# Editing an antibody Fv against a Pseudomonas DUF2513 domain-containing protein

The antibody covers a surface of this Pseudomonas DUF2513 domain-containing protein formed by helices near the start of the sequence and an adjoining loop. All structures and binding effects described here are inferred by computation, not observed in experiments.

Target sequence: MYRDKAIAKQILLWMEANTPAFGSQEIVIREGALGANADLPVFSYHMEILVSGGYLTKVKSEVSGFYQLTWKGHDLIPTL

Starting design: VH: EVQLVESGGGLVQPGGSLRLSCAASEFTLSDYIMSWVRQAPGKGLEWVSVIFIYGTTDYADSVKGRFTISRDSSKNTLYLQMNSLRAEDTAVYYCARSYLGNYFDYWGQGTLVTVSS VL: DIQMTQPPSPLFASVGDRVTITCRASQSIYNFLAWYQQKPGKAPKLLIYKASNLQSGVPSRFSGSGSETEFTLTISSLQPDDFATYYCQQDLKAPFTFGQGTKVEIK

Co-folded model of the target and the binder:
Amino acid sequence: MYRDKAIAKQILLWMEANTPAFGSQEIVIREGALGANADLPVFSYHMEILVSGGYLTKVKSEVSGFYQLTWKGHDLIPTL
Amino acid sequence: EVQLVESGGGLVQPGGSLRLSCAASEFTLSDYIMSWVRQAPGKGLEWVSVIFIYGTTDYADSVKGRFTISRDSSKNTLYLQMNSLRAEDTAVYYCARSYLGNYFDYWGQGTLVTVSS
Amino acid sequence: DIQMTQPPSPLFASVGDRVTITCRASQSIYNFLAWYQQKPGKAPKLLIYKASNLQSGVPSRFSGSGSETEFTLTISSLQPDDFATYYCQQDLKAPFTFGQGTKVEIK
Repeated sequence: MYRDKAIAKQILLWMEANTPAFGSQEIVIREGALGANADLPVFSYHMEILVSGGYLTKVKSEVSGFYQLTWKGHDLIPTL
Repeated sequence: EVQLVESGGGLVQPGGSLRLSCAASEFTLSDYIMSWVRQAPGKGLEWVSVIFIYGTTDYADSVKGRFTISRDSSKNTLYLQMNSLRAEDTAVYYCARSYLGNYFDYWGQGTLVTVSS
Repeated sequence: DIQMTQPPSPLFASVGDRVTITCRASQSIYNFLAWYQQKPGKAPKLLIYKASNLQSGVPSRFSGSGSETEFTLTISSLQPDDFATYYCQQDLKAPFTFGQGTKVEIK
């Protein structure tokens, strides 16, 4: 699975513009940023490496699967 | 100023085909999410299709399998190929731009498609 | 699909009136809601995005509020230029559905 910087950038840009304080669900991020027909394994891979890299974080909520952009994530956008 | 200009509308018989074009100026079309939205005479707005920046596409169920959205970066133009046209496809077709959401900040003036015997 | 419902049209009003137009989503769309104005023979114009953000160039008499499933477009003092049809649209997920529209007509 190759890292695609364009996919990573679009995820981060979408989240910067659209994610409220309580975070966004993974399915909402995928459908809003890339479309419902985006390759799910490719999307999931990029979410995982953005989280493990510290650019996204999982938000504690009563509903699991919410993500939020970190300070490092904001800073990464202009480099991509 | 940002401009979107649709063309290619006209009168076509049921079962026929038509290709709509939307020429974009003052922005690079492939950097944006582009949609087609239609409005039947005297009716409301209906989203038809989208092409995302990465080229993934989606369609309203009513047109899926019959319509194809595409773009040509070298011509800065969006297309809608419409096949197997039906009377209910009669509408003004708008191209519309989105960036970091799927709300439409710029619209063309539309092109009329009439599907009639 | 997420259904968007607007109140029965037309809505009759006079210049100077405070006009409110409501929009209801069939499920939570958080704040992924836009409002458009359309005049006869013209393309729609974006007024409000993400429920409450005023689009650049739109007069400040327009405002949006609401979240989840209930949303309101408000015109604080109706002007002659504001007689038009208003559509809400959810942009949470495709299909990006519109309400049926609310026409504001002169009383």

HC and LC mark the binder's heavy and light chains, each numbered sequentially; residues without a prefix belong to the target. At the start, HC CDR-H2 lies against Ile7, Gln10 and the loop following Leu34. HC Leu100 rests on Leu13 and Ala17, while the light chain reaches Trp14, Ala17, Asn18 and Val28. Each round edits the best design so far, called the reference.

## Round 1

HC threonine 57, in CDR-H2, is changed to isoleucine. The threonine hydrogen-bonds to Asn37 through its backbone. The edit is predicted to improve binding and enters the reference. The backbone bond persists, and HC Thr56 gains contact with Gly35. With no new contact from the isoleucine itself, the benefit may lie in how the CDR settles.

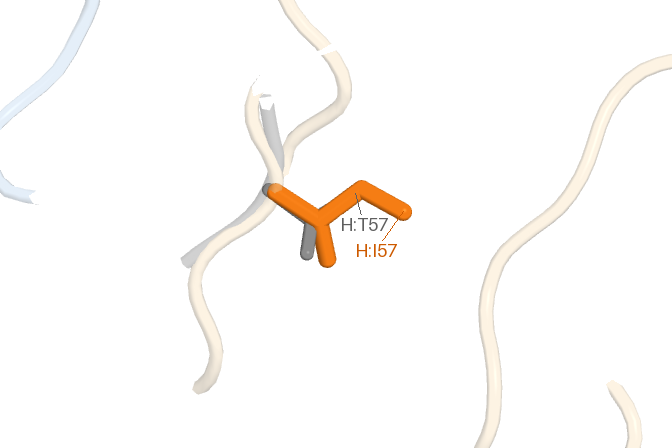
HC threonine 57 to isoleucine, with the old side chain gray and the new one orange; target residues, blue in close-ups, are too distant to appear here. In every panel, a dashed line is a polar contact in that particular model; the text follows the consensus of the predictions, so the two can differ.

## Round 2

The edit is HC aspartate 58 to asparagine, at a CDR-H2 position that only grazes Ala36 and Asn37. The modelled interaction gets much weaker, and no reliable binding arrangement emerges. Such faint contacts do not explain the loss, but the residues are similar in size, so the negative charge may matter.

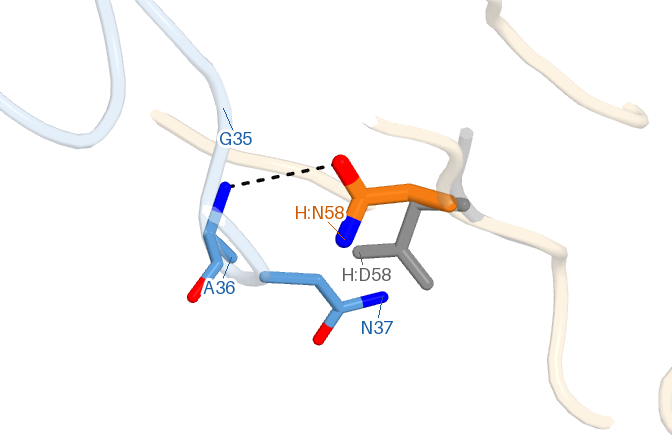
HC aspartate 58 to asparagine, beside Gly35, Ala36 and Asn37.

## Round 3

Next comes HC aspartate 58 to histidine, at the same light contact with Ala36 and Asn37. This is predicted to impair binding severely, leaving the Fv's placement uncertain. Both replacements remove the carboxylate, which strengthens the case that it is needed.

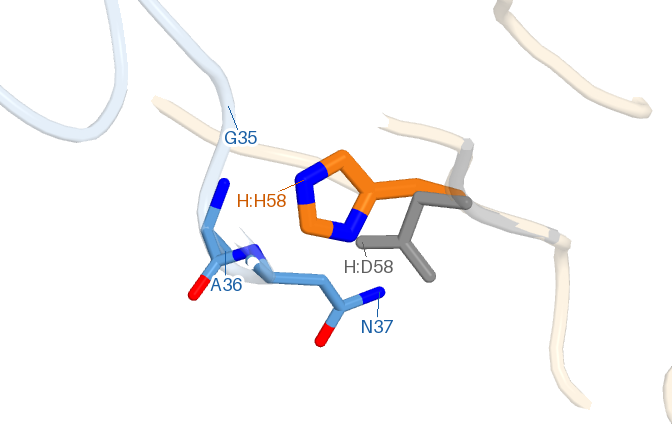
HC aspartate 58 to histidine, overlaid on the reference pose near Gly35, Ala36 and Asn37.

## Round 4

In CDR-L1, LC phenylalanine 32 is changed to tyrosine. The original ring lies against Trp14, Asn18 and Val28. The modelled interaction gets far weaker, with no dependable pose. The added hydroxyl may find neither room nor a polar partner there.

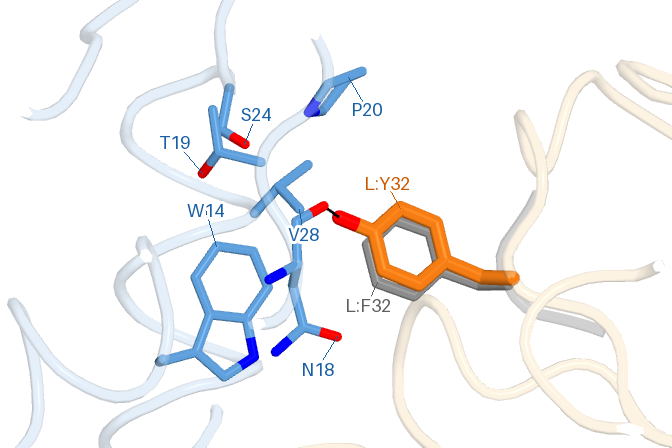
LC phenylalanine 32 to tyrosine, among target residues including Trp14, Asn18 and Val28.

## Round 5

HC phenylalanine 52 to tryptophan enlarges a CDR-H2 ring that rests on Ala33, Leu34 and Gly35. The edit is predicted to impair binding greatly, and the complex is no longer well defined. The indole is probably too large to sit so close to the target backbone.

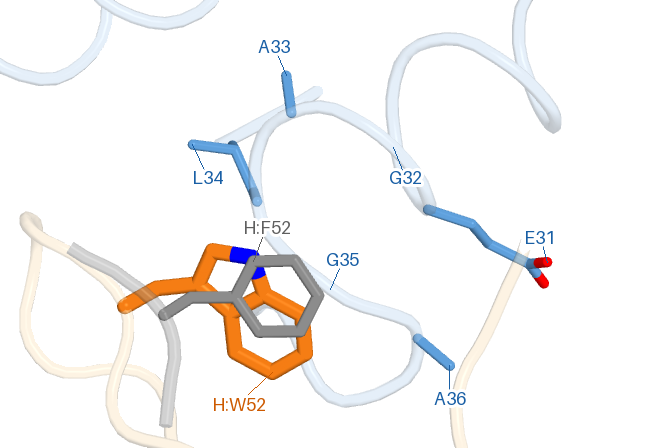
HC phenylalanine 52 to tryptophan, beside the stretch from Glu31 to Ala36.

## Round 6

HC threonine 56, in CDR-H2, is changed to isoleucine. The threonine hydrogen-bonds to the Leu34 backbone and contacts Gly35 and Asn37. The modelled interaction gets weaker. Isoleucine touches Leu34, Asn37 and Ala38 but lacks the hydrogen bond, and its extra bulk may fit the loop poorly.

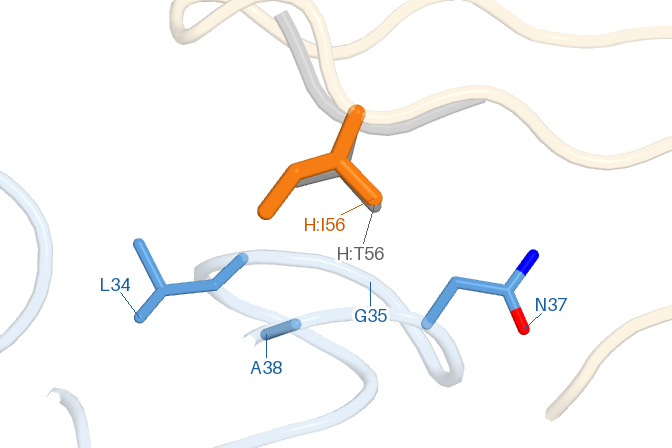
HC threonine 56 to isoleucine, with Leu34, Gly35, Asn37 and Ala38.

## Round 7

LC leucine 92 to isoleucine reshapes a CDR-L3 side chain lying on Val28. Predicted binding is essentially unchanged, so the reference stays. Isoleucine keeps that contact, although HC Thr56 loses Gly35. The branching here seems unimportant.

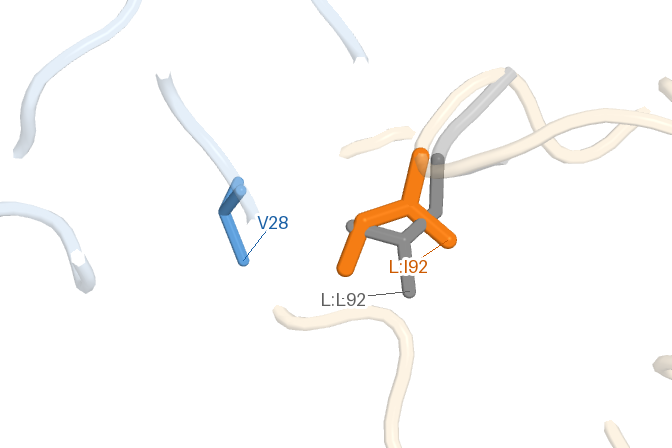
LC leucine 92 to isoleucine, next to Val28.

## Round 8

LC phenylalanine 32 to valine shrinks the side chain facing Trp14, Asn18 and Val28. This is predicted to impair binding sharply, and no trustworthy pose is found. Valine probably leaves a gap; together with tyrosine, it suggests a site closely matched to a plain phenyl ring.

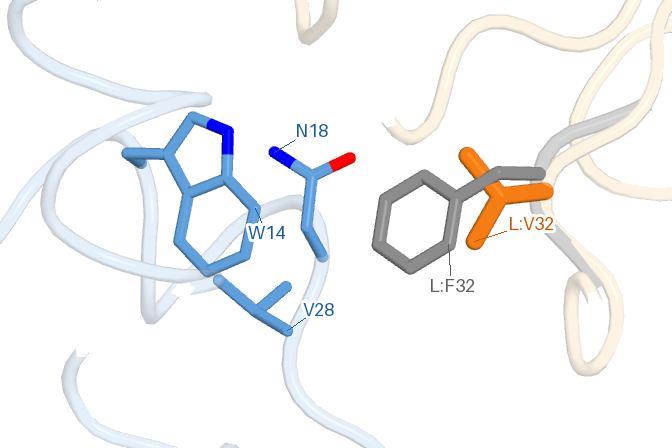
LC phenylalanine 32 to valine, overlaid on the reference pose with Trp14, Asn18 and Val28.

## Round 9

HC tyrosine 54, in CDR-H2, is changed to lysine. The tyrosine hydrogen-bonds to Asp4 and leans on Ile7. The modelled interaction gets much weaker, and the Fv cannot be placed with confidence. Despite the nearby aspartate, a charged side chain probably suits the nonpolar surface around Ile7 poorly.

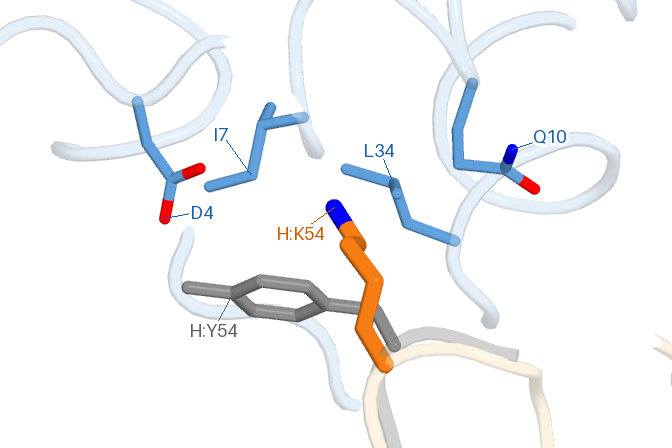
HC tyrosine 54 to lysine, overlaid on the reference pose with Asp4, Ile7, Gln10 and Leu34.

## Round 10

LC leucine 92 to glutamine puts a polar group at the contact with Val28. The modelled interaction stays about as strong, and leucine is retained. Glutamine only brushes Val28, Glu31 and Gly32, but HC Asn102 gains a hydrogen bond to the Gly32 backbone and LC Lys93 meets Glu31. These gains may offset the looser packing.

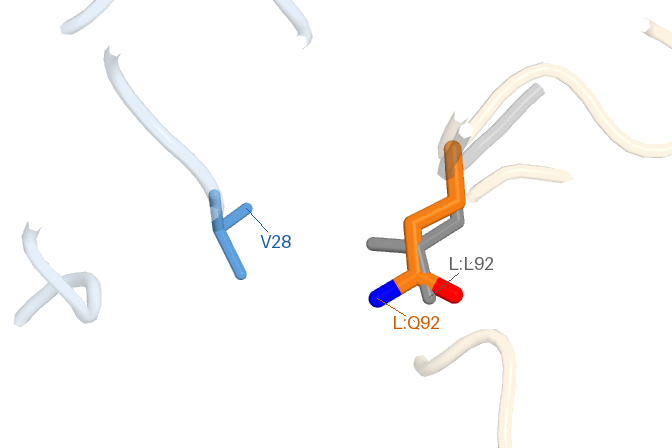
LC leucine 92 to glutamine, next to Val28.

## Round 11

In CDR-H3, HC asparagine 102 is changed to arginine. The asparagine makes only glancing contact with Gly32. The edit is predicted to impair binding severely, with no convincing pose. There may be too little room for a long, charged side chain, even with Glu31 nearby.

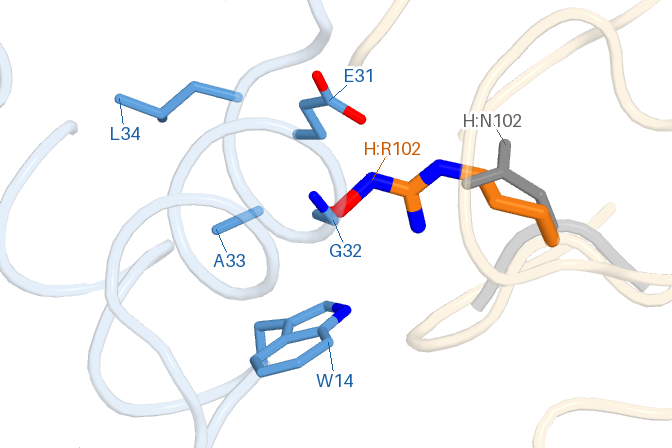
HC asparagine 102 to arginine, near Trp14 and the stretch from Glu31 to Leu34.

## Round 12

Two edits are combined: HC aspartate 58 to tryptophan and LC phenylalanine 32 to tyrosine. The aspartate skims Ala36 and Asn37, and the phenylalanine contacts Trp14, Asn18 and Val28. The modelled interaction gets far weaker and the pose is unresolved. The tyrosine alone had this effect in round 4, so the tryptophan's share is unknown.

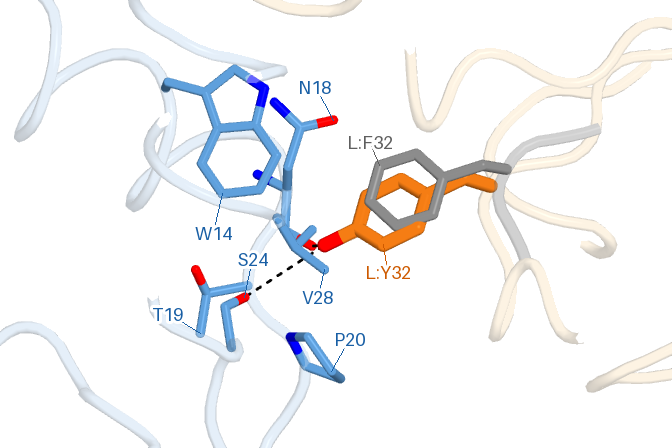
LC phenylalanine 32 to tyrosine, one of the paired edits, near Trp14, Asn18 and Val28.

## Round 13

HC isoleucine 33, in CDR-H1, is changed to phenylalanine. The isoleucine scarcely reaches Gly32. The edit is predicted to improve binding and is carried forward. The ring rests on Ala33, HC Tyr54 gains Ala6, and HC Asp58 now sits against Ala36 and hydrogen-bonds to its backbone, while HC Thr56 loses Gly35 and Asn37. The larger side chain may fill spare space and reseat CDR-H2.

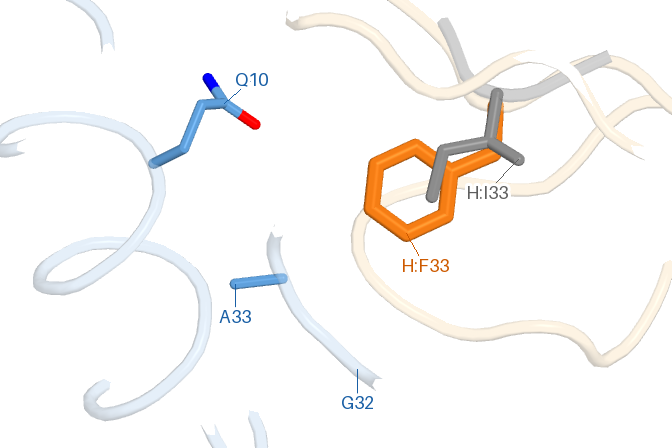
HC isoleucine 33 to phenylalanine, with Gln10, Gly32 and Ala33.

## Round 14

HC glycine 101 to serine, in CDR-H3, is paired with LC alanine 94 to glutamate, in CDR-L3. Neither original residue touches the target consistently. The pair is predicted to impair binding greatly and is dropped. The serine grazes Asn18, and the glutamate grazes Glu31, Gly35 and Ala36. Repulsion from Glu31 is plausible, though the two effects are not separated.

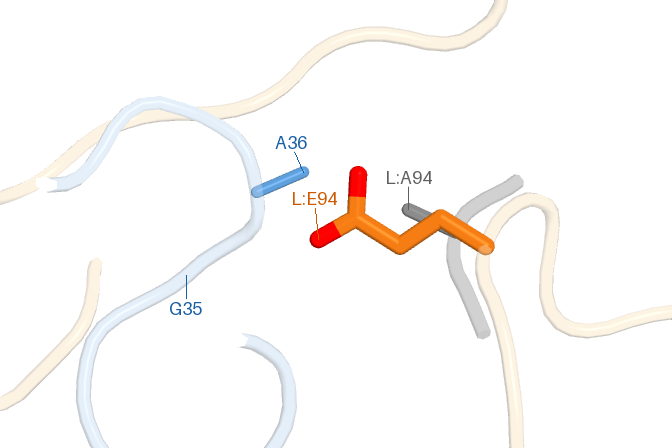
LC alanine 94 to glutamate, near Gly35 and Ala36.

## Round 15

HC tyrosine 54 to leucine accompanies LC lysine 93 to arginine, in CDR-L3. The tyrosine hydrogen-bonds to Asp4 and contacts Ala6, Ile7 and Leu34; the lysine just reaches Glu31. The modelled interaction gets stronger, and both edits join the reference.

Leucine gives up the Asp4 bond and lies against Ala6, Ile7 and Gln10, while arginine forms a salt bridge with Glu31. HC Thr56 regains Gly35 and Asn37, and HC Phe33 and HC Phe52 lose Ala33. Either the nonpolar fit or the charge pair could account for the gain.

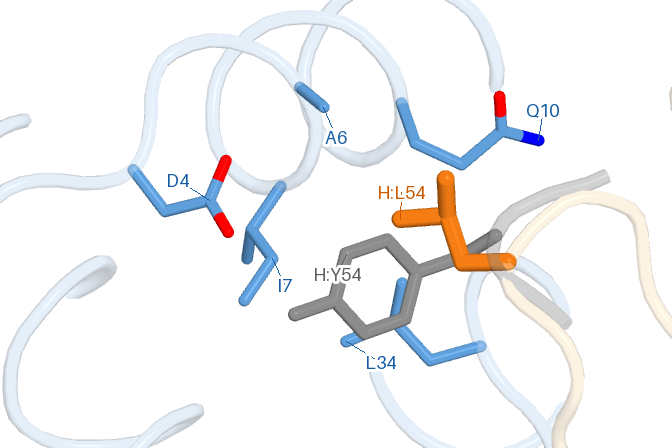
HC tyrosine 54 to leucine, with Asp4, Ala6, Ile7, Gln10 and Leu34.

## Round 16

HC threonine 56 to valine is combined with HC glycine 101 to serine. The threonine bonds to the Leu34 backbone and touches Gly35 and Asn37; the glycine has no stable contact. Predicted binding holds roughly level, and neither edit is kept.

Valine contacts Leu34, Gly35, Asn37 and Ala38, serine makes no lasting contact, and HC Asp58 loses hydrogen bonds to Ala36 and Asn37. Valine's threonine-like size may explain why it seems better tolerated than isoleucine. The apparent tolerance of serine also points toward the glutamate in round 14.

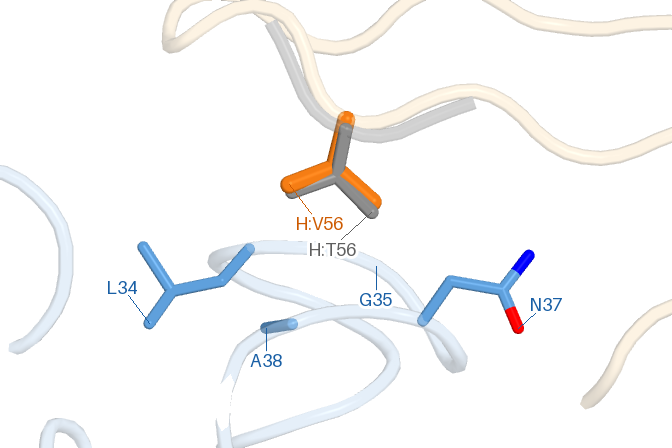
HC threonine 56 to valine, with Leu34, Gly35, Asn37 and Ala38.

## The final design and what the target favors

The best design comes from round 15 and carries HC Phe33, HC Leu54, HC Ile57 and LC Arg93. It is predicted to bind far better than the start, with a confidently modelled interface.

Final design: VH: EVQLVESGGGLVQPGGSLRLSCAASEFTLSDYFMSWVRQAPGKGLEWVSVIFILGTIDYADSVKGRFTISRDSSKNTLYLQMNSLRAEDTAVYYCARSYLGNYFDYWGQGTLVTVSS VL: DIQMTQPPSPLFASVGDRVTITCRASQSIYNFLAWYQQKPGKAPKLLIYKASNLQSGVPSRFSGSGSETEFTLTISSLQPDDFATYYCQQDLRAPFTFGQGTKVEIK

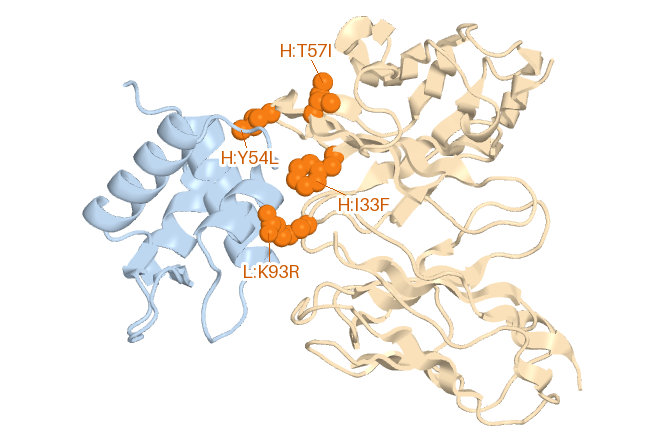
The whole final complex, with the target pale blue, the binder pale orange and the side chains that differ from the start as orange spheres.

The predictions favor closely fitted nonpolar side chains: phenylalanine at LC 32 against Trp14 and Asn18, phenylalanine at HC 52 against Leu34 and Gly35, and another at HC 33 nearby. The best design also has HC Leu54 on Ala6, Ile7 and Gln10, and the unedited HC Leu100 on Leu13 and Ala17.

The target loop offers hydrogen bonds to HC Thr56, the backbone of HC Ile57 and HC Asp58, whose carboxylate appears important. Glu31 pairs with a positive side chain at LC 93, while LC 92 tolerates some variety. The predictions argue against resizing LC Phe32, enlarging HC Phe52 or HC Thr56, replacing HC Asp58, placing positive charge at HC 54 or HC 102 and, less certainly, placing negative charge at LC 94.